Nanobody variants against bacterial small ribosomal subunit protein bS20

Target sequence: MPNIKSAIKRVQITRKRTLRNASLKSMLRTSIKKFHVTLQSGNLEAAERQLREAIRRIDKSVTKGILHRNAAARKKSRLTRKFQAAVKEQQTQQTA

Starting nanobody, numbered sequentially along the chain: EVQLVESGGGLVQAGGSLRLSCVASGITLGDGFTAWYRQPPGNERDWVATIILGNPDYADSVKGRFTVSRDNAKNTLYLQMNSLEPEDTATYYCWDLSHKIWGQGTLVTVSS

Computed backbone of the complex, before any changes:
């Protein structure tokens, strides 16, 4: 029975990581939802700030082992392309 | 006042490389949305690459060949273009969302 203290410590570390990961996932989902809502309203400047926040949270999720880096790259690309499409639409209206 | 100035364009043979620069004056690019576009002769301006918060993204036609980057100390946006093809011939423009401004453009000509 020489490693009972190590086993207890490992359980405590795992519990902390599980709670942290759930919080990070929730905050990520919220940041992405905020971005989409703001983008639909047409406020590109606010949506850009929210896009930056979503990107930061996606990158943190990779660092914490919550997202695989390939999944994170796909998420960032989809969000950025949606934003780029809205920017292009605004540019077309100004040019016309 | 506020302006973006592109440079680094020129004539290059297919397979070659060029590095474009876009220097901002009167504003700080920072972590904001900035992008490269290109306008081929007689055609519409097309998106090439975007960078926001150090996260780049690319049009499919240039992915793997072009690299966008930003040096905030020099207030400069870069586009490294490798393995150039004649279809990459265009005037290249940078764009800054915060001020909704374009640069004047720099011409890239890729000969076969």
């Amino acid at each position: 029975m020489p490693n009972i203290k190590s086993a207890i410590k490992r359980v405590q570390i795992t519990r902390k990581r599980t709670l942290r990961n759930a919080s990070l996932k929730s905050m990520l989902r919220t940041s992405i939802k905020k971005f989409h809502v703001t983008l639909q309203s047409g406020n590109l400047e606010a949506a850009e700030r929210q896009l930056r926040e979503a990107i930061r949270r996606i990158d943190k999720s990779v660092t914490k082992g919550i997202l695989h880096r390939n999944a994170a790259a796909r998420k960032k690309s989809r969000l950025t392309r949606k934003f780029q499409a809205a920017v292009k639409e605004q540019q077309t209206q100004q040019t016309a | 006042e506020v302006q973006l100035v592109e440079s680094g364009g020129g004539l290059v043979q297919a397979g070659g490389s060029l590095r474009l620069s876009c220097v901002a004056s009167g504003i700080t690019l920072g972590d904001g949305f900035t992008a490269w576009y290109r306008q081929p002769p007689g055609n519409e301006r097309d998106w090439v690459a975007t960078i926001i918060l150090g996260n780049p993204d690319y049009a499919d036609s240039v992915k793997g060949r072009f690299t966008v980057s930003r040096d905030n100390a020099k207030n400069t946006l870069y586009l490294q273009m490798n393995s150039l093809e004649p279809e990459d011939t265009a005037t290249y423009y940078c764009w800054d969302l915060s001020h909704k401004i374009w640069g004047q453009g720099t011409l890239v000509t890729v000969s076969s």

All structures and effects on binding described here were computed, and none was measured.

The F33G+I52L variant showed a large drop in predicted binding relative to the starting design. In that design, binder Phe33 in CDR1 lay against target Glu48, Phe83 and Gln84, and binder Ile52 in CDR2 lay against target Glu48, Leu51 and Arg52. The variant could not be placed reliably. Removing the ring and moving the isoleucine's branch point could each have loosened the fit, and neither edit was kept.

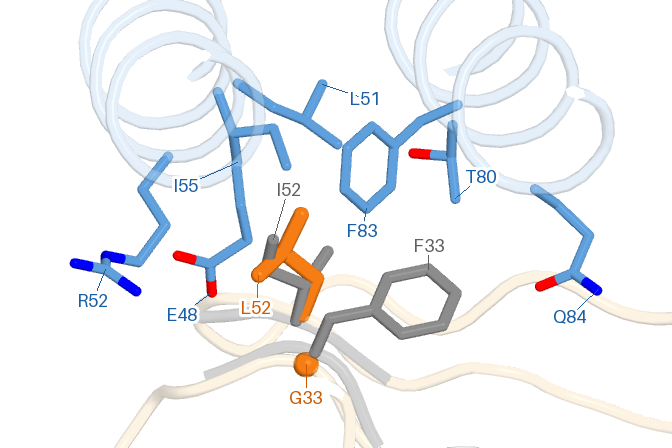
F33G+I52L laid onto the earlier pose near target Glu48, Leu51 and Phe83, with old side chains gray, new ones orange and target residues blue. Only one of the repeated predictions is pictured each time, with dashes for its possible hydrogen bonds; only those that persist from model to model count as bonds in the text.

The binder was next changed by T50A, and predicted binding was impaired. Binder Thr50 in CDR2 had touched target Thr80 and hydrogen bonded to target Gln84. Alanine has no hydroxyl and fills less space, which may explain why the complex became uncertain. Thr50 stayed.

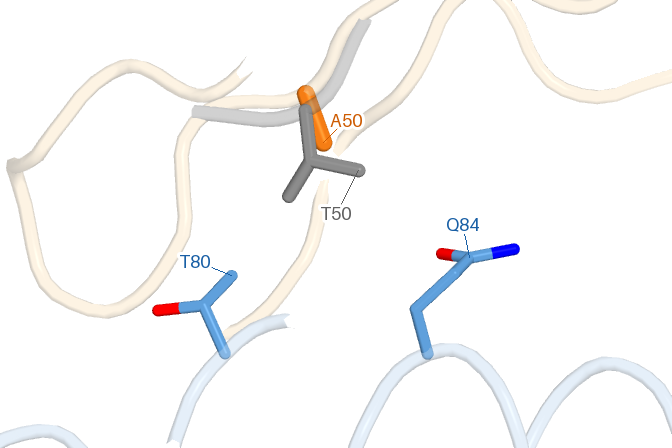
T50A laid onto the earlier pose beside target Thr80 and Gln84.

With F33Y+K100R, predicted affinity improved over the starting design. Binder Tyr33 kept the backbone hydrogen bond to target Glu48 and the contact with Phe83, and touched Val87 in place of Gln84. In CDR3, binder Arg100 preserved the salt bridge to target Glu45 and added a hydrogen bond to Gln90, plausibly because its guanidinium group offers more donors than lysine's amine. Binder Asn55 also moved its hydrogen bond from target Lys76 to Thr80, and binder Leu97 reached target Leu44. Neither edit could be credited alone, and both were carried forward.

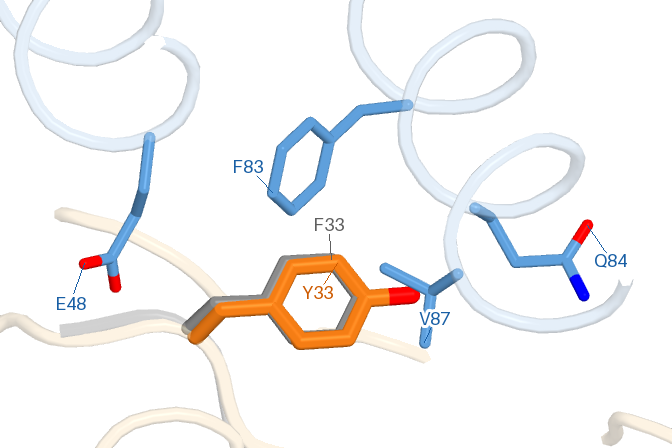
F33Y with target Glu48, Phe83, Gln84 and Val87.

G32L+Y33T was predicted to bind far worse than the best design so far. Binder Gly32 had only grazed target Glu48 and Arg52, while binder Tyr33 covered Glu48, Phe83 and Val87. No dependable arrangement emerged for the variant. Threonine probably could not cover the same surface as a ring, and leucine may have crowded or stiffened the loop.

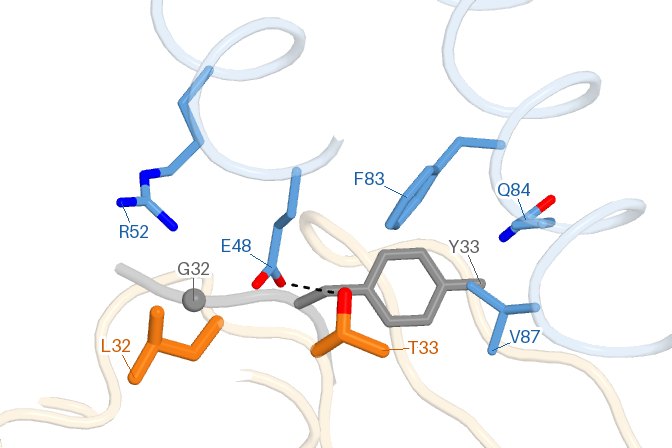
G32L+Y33T near target Glu48, Arg52, Phe83 and Val87.

The next model carried L53I+N55P, which appeared to impair predicted binding severely. In CDR2, binder Ile53 still met target Arg52 and Ile55 but lost leucine's contact with Arg56. Binder Asn55 had rested against target Ile55 and Lys76 and hydrogen bonded to Thr80, whereas proline merely brushed Thr80. Proline also restricts the backbone, so the loop may have fitted less well.

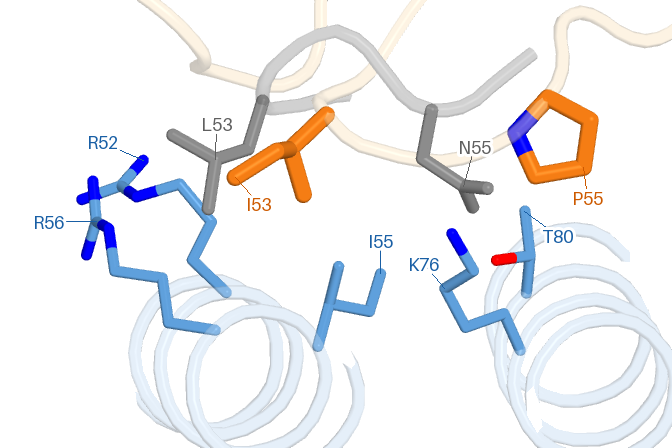
L53I+N55P with target Arg52, Ile55, Arg56, Lys76 and Thr80.

In terms of predicted binding, L53W was a step backward from the best design so far. Binder Trp53 reached target Leu51 and kept Arg52 and Ile55, but let go of Arg56. Binder Ile52 lost its contacts with target Leu51 and Arg52, and binder Asn55 lost its hydrogen bond to target Thr80. The bulky indole seemed to gain its place at its neighbors' expense.

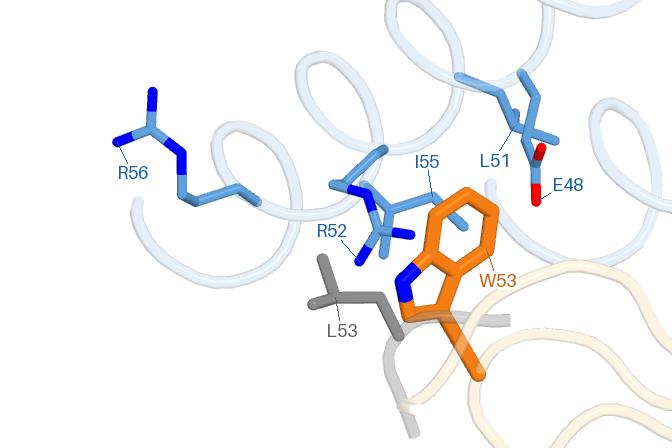
L53W among target Glu48, Leu51, Arg52, Ile55 and Arg56.

The Y33P variant showed greatly reduced binding in the prediction, and its position on the target was unresolved. Binder Tyr33 had combined ring packing against target Phe83 and Val87 with a backbone hydrogen bond to Glu48. Proline has neither an aromatic ring nor a backbone NH, so it probably undermined both interactions.

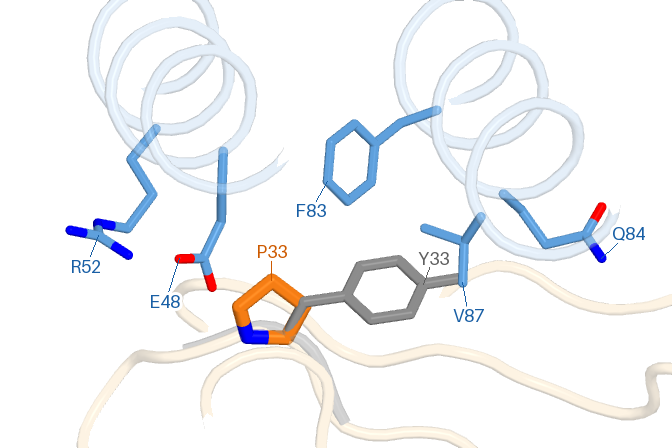
Y33P laid onto the earlier pose near target Glu48, Phe83 and Val87.

When the binder was changed by L97R, a loss of binding was predicted. Binder Leu97 in CDR3 had sat against target Leu44, Glu48 and Phe83. Arginine formed salt bridges with target Glu45 and Glu48 and touched Val87, but left Leu44 and Phe83, while binder Arg100 lost its hydrogen bond to target Gln90. The new charge pairs apparently did not repay the lost hydrophobic packing.

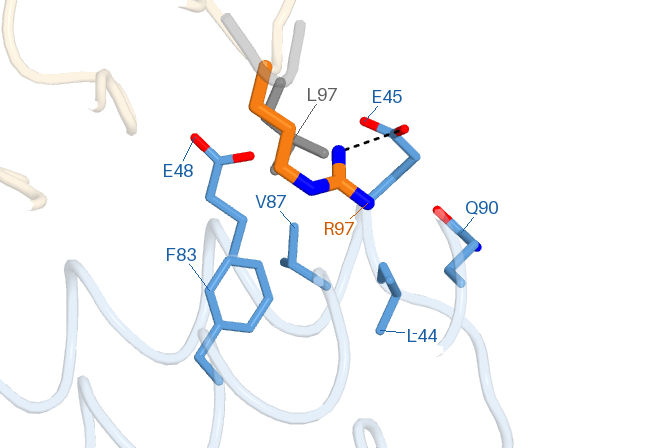
L97R with target Leu44, Glu45, Glu48, Phe83 and Val87.

For N55L+L97A, computed affinity fell far below that of the best design so far, and the binder found no trustworthy placement. Leucine at binder position 55 could not supply asparagine's hydrogen bond to target Thr80. Alanine at binder position 97 was probably too short to cover target Leu44 and Phe83. The two effects could not be separated.

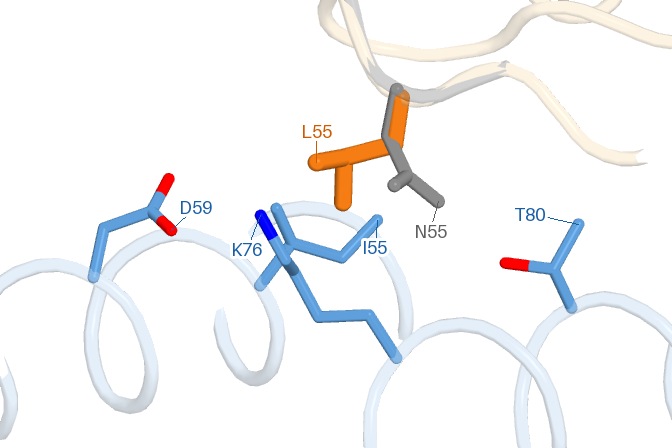
N55L laid onto the earlier pose near target Ile55, Lys76 and Thr80.

I52K was expected to bind much more weakly than the best design so far. Binder Ile52 had nestled against target Glu48, Leu51 and Arg52, and with lysine the binding geometry became uncertain. Although target Glu48 offered an opposite charge, the edit would have put a positive group beside hydrophobic Leu51 and positive Arg52, a likely mismatch.

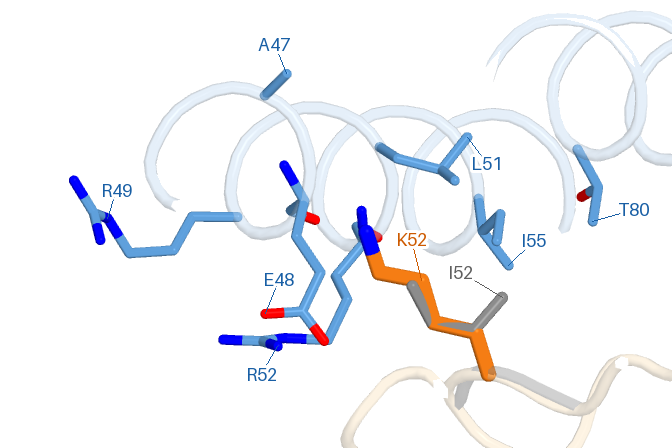
I52K laid onto the earlier pose near target Glu48, Leu51 and Arg52.

Modeled next was N55I+R100K, which appeared to weaken predicted binding. The binder shifted, and its new Ile55 touched target Thr80 and made a backbone hydrogen bond to Gln84, leaving the asparagine's place by Lys76. Binder Lys100 kept the salt bridge to target Glu45 but not the hydrogen bond to Gln90. Binder Ser98 gained a hydrogen bond to target Glu48, while binder Asp57 lost one to target Ser77. The rearrangement obscured which edit mattered more.

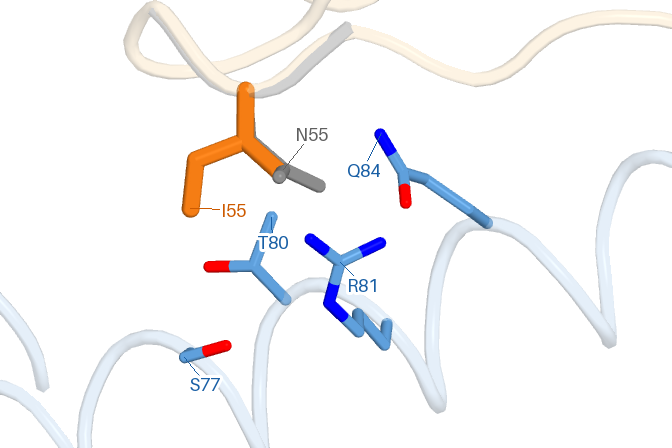
N55I with target Ser77, Thr80, Arg81 and Gln84, with the old binder laid onto the new pose.

For predicted binding, L97F was an improvement over the best design so far. Binder Phe97 retained leucine's contacts with target Leu44, Glu48 and Phe83 and extended to Glu45 and Val87. The broader nonpolar side chain seemed to fill this patch more completely, outweighing the loss of the hydrogen bond between binder Asn55 and target Thr80. L97F was carried forward with F33Y+K100R.

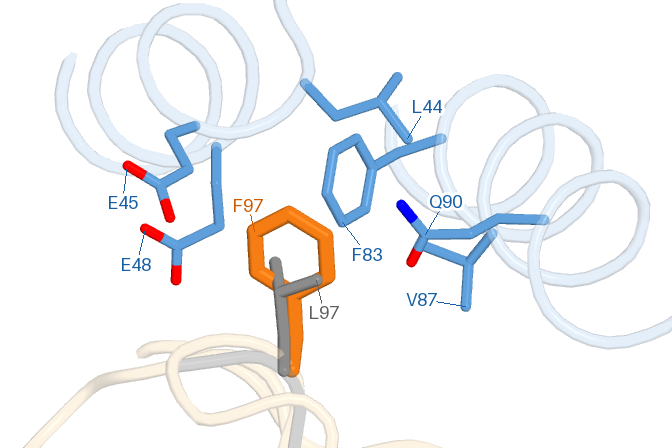
L97F with target Leu44, Glu45, Glu48, Phe83 and Val87.

The Y33F+F97W variant showed reduced predicted binding. Binder Trp97 touched the same target residues as phenylalanine, so its extra bulk brought no new partner. Binder Phe33 kept the backbone hydrogen bond to target Glu48 but no longer packed against it, and binder Tyr37 lost packing with target Gln91, although binder Thr50 gained a hydrogen bond to target Gln84. These modest changes did not clearly explain the decline.

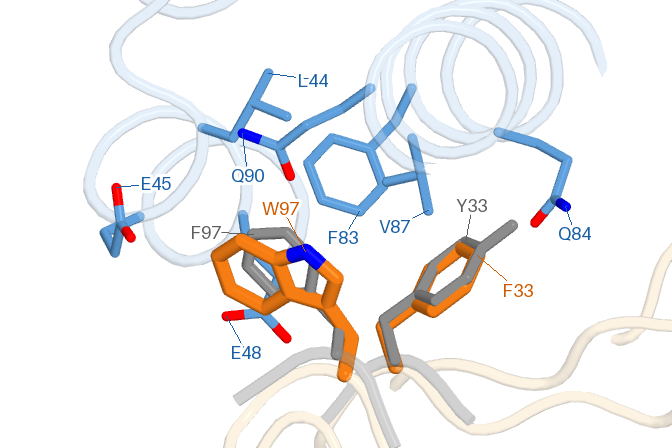
Y33F+F97W with target Leu44, Glu45, Glu48, Phe83, Gln84 and Val87.

The binder was then changed by L53W+R100N, and a severe impairment of binding was predicted. Binder Asn100 made no lasting contact, giving up arginine's links to target Glu45 and Gln90. Binder Trp53 again traded target Arg56 for Leu51, and also reached Thr80. The binder moved, and its Tyr33 came away from target Glu48. Tryptophan had already been unfavorable alone, and losing the salt bridge may have added to the cost.

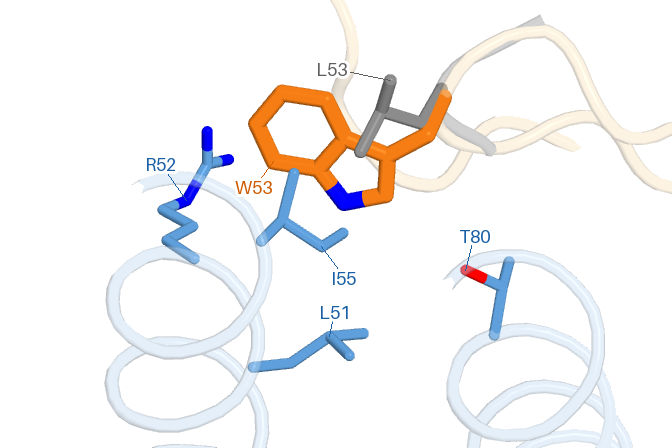
L53W with target Leu51, Arg52, Ile55 and Thr80, with the old binder laid onto the new pose.

With L53I+R100P, predicted affinity was greatly diminished versus the best design so far. The modeled complex was too uncertain for contacts to be read. Proline at binder position 100 could not replace the salt bridge to target Glu45 and may have distorted CDR3. The share due to binder Ile53, replacing a leucine that lay along target Arg52, Ile55 and Arg56, remained unknown.

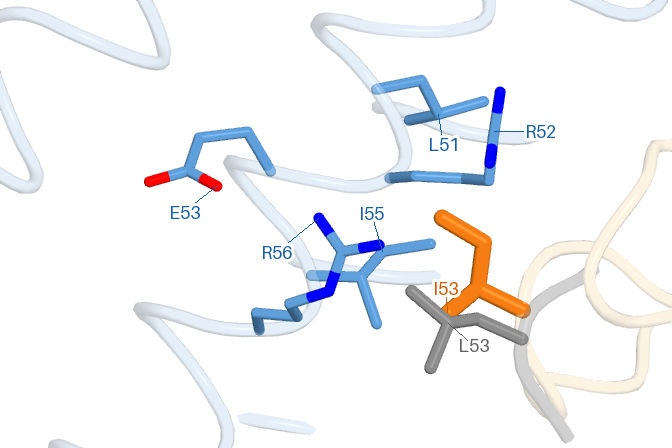
L53I laid onto the earlier pose near target Arg52, Ile55 and Arg56.

G54S+N55F was predicted to bind better than the best design so far. Binder Asn55 had by now touched only target Lys76, and phenylalanine spread across both Lys76 and Ser77, perhaps using the nonpolar stem of the lysine. Binder Ser54, like glycine, made no persistent contact, though it could have influenced the loop's shape. Binder Ile52 exchanged target Glu48 for Ile55, and binder Trp102 reached target Thr95. Both edits were carried forward, without either having been tested alone.

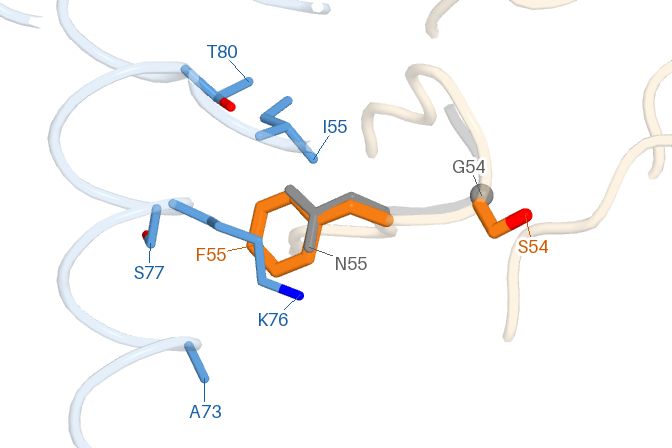
G54S+N55F with target Ile55, Ala73, Lys76, Ser77 and Thr80.

The model of L53A+S98K appeared to leave predicted binding about where it was. Binder Ala53 only skimmed target Arg52 and Ile55 and no longer reached Arg56, while binder position 98 in CDR3 stayed clear of the target as either serine or lysine. Binder Phe55 gained contact with target Ile55 and Thr80, possibly making up for the smaller neighbor. The edits were not adopted.

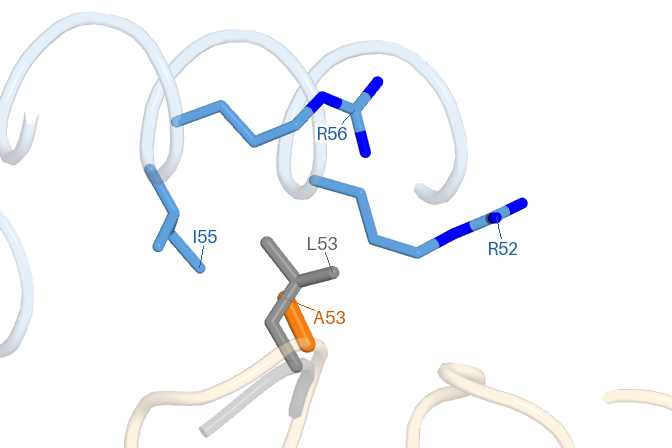
L53A beside target Arg52, Ile55 and Arg56.

In terms of predicted binding, D31Y+R100H was a long step backward. Binder His100 hydrogen bonded to target Glu45, but arginine's salt bridge and its reach to Gln90 and Gln94 were gone, consistent with a shorter and mostly neutral side chain. In CDR1, binder Asp31 had lightly touched target Arg52, and tyrosine found no stable partner. Binder Tyr33 also lost packing against target Glu48, so either edit could have contributed.

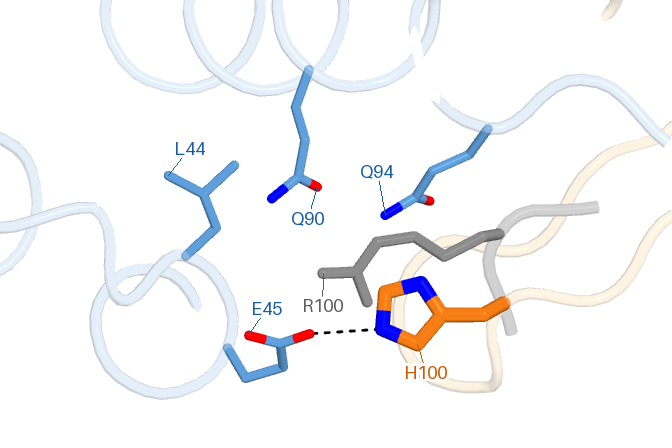
R100H with target Leu44, Glu45, Gln90 and Gln94.

The L53D+I101L variant showed essentially unchanged predicted binding. Binder Asp53 replaced leucine's packing with a salt bridge to target Arg56, but also came close to the like charge of target Asp59, and these effects may have cancelled. Binder position 101 in CDR3 only grazed target Gln94 before and after. The edits were not kept.

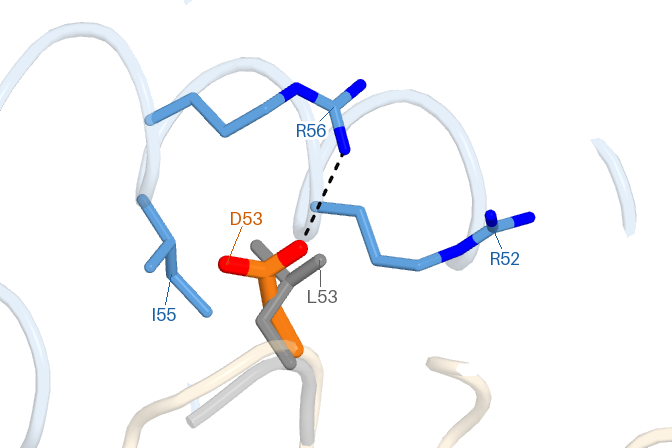
L53D beside target Arg52, Ile55 and Arg56.

The best design overall carried F33Y+G54S+N55F+L97F+K100R. It was predicted to bind far better than the starting nanobody, and its interface was modeled with confidence.

Final sequence: EVQLVESGGGLVQAGGSLRLSCVASGITLGDGYTAWYRQPPGNERDWVATIILSFPDYADSVKGRFTVSRDNAKNTLYLQMNSLEPEDTATYYCWDFSHRIWGQGTLVTVSS

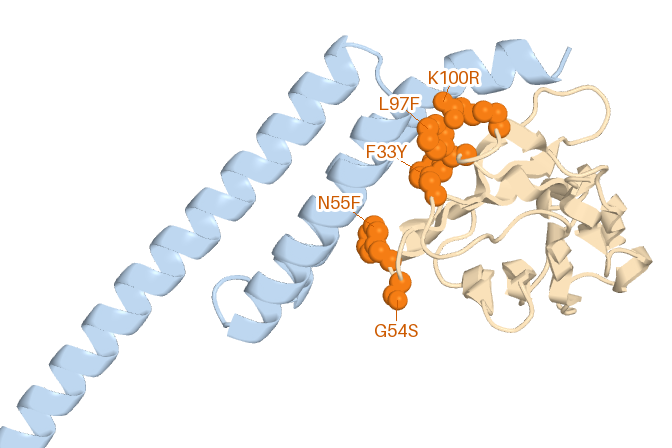
The whole final complex, with the target pale blue, the binder pale orange and side chains that differ from the start as orange spheres.

On this helical target, the predictions favored aromatic side chains at binder positions 33 and 97, covering the surface around target Leu44, Glu48, Phe83 and Val87, with the backbone at binder position 33 free to hydrogen bond to Glu48. They favored isoleucine at binder position 52 against target Leu51, Arg52 and Ile55, and threonine over alanine at binder position 50. Phenylalanine at binder position 55, together with Ser54, suited target Lys76 and Ser77. A long positive side chain at binder position 100 paired with target Glu45, and arginine also reached Gln90, although this position was only ever edited alongside another.

Unedited binder residues carried the rest of the modeled interface. Binder Asp57 and Tyr58 made polar contacts with target Arg81, and binder Trp47 lay against target Arg81 and Gln84. Binder Tyr37, Trp95 and Trp102 gathered around target Gln91.

The predictions disfavored proline at binder position 33, positive charge at 52 or 97, and tryptophan at 53, although 53 tolerated alanine or aspartate in paired edits. Pairs that shrank the side chain at 33 or 97, removed the charge at 100, or put proline, leucine or isoleucine at 55 also fared poorly. Overall, the predictions favored well-fitted nonpolar packing supported by the existing salt bridges, and did not reward trading that packing for new charge pairs.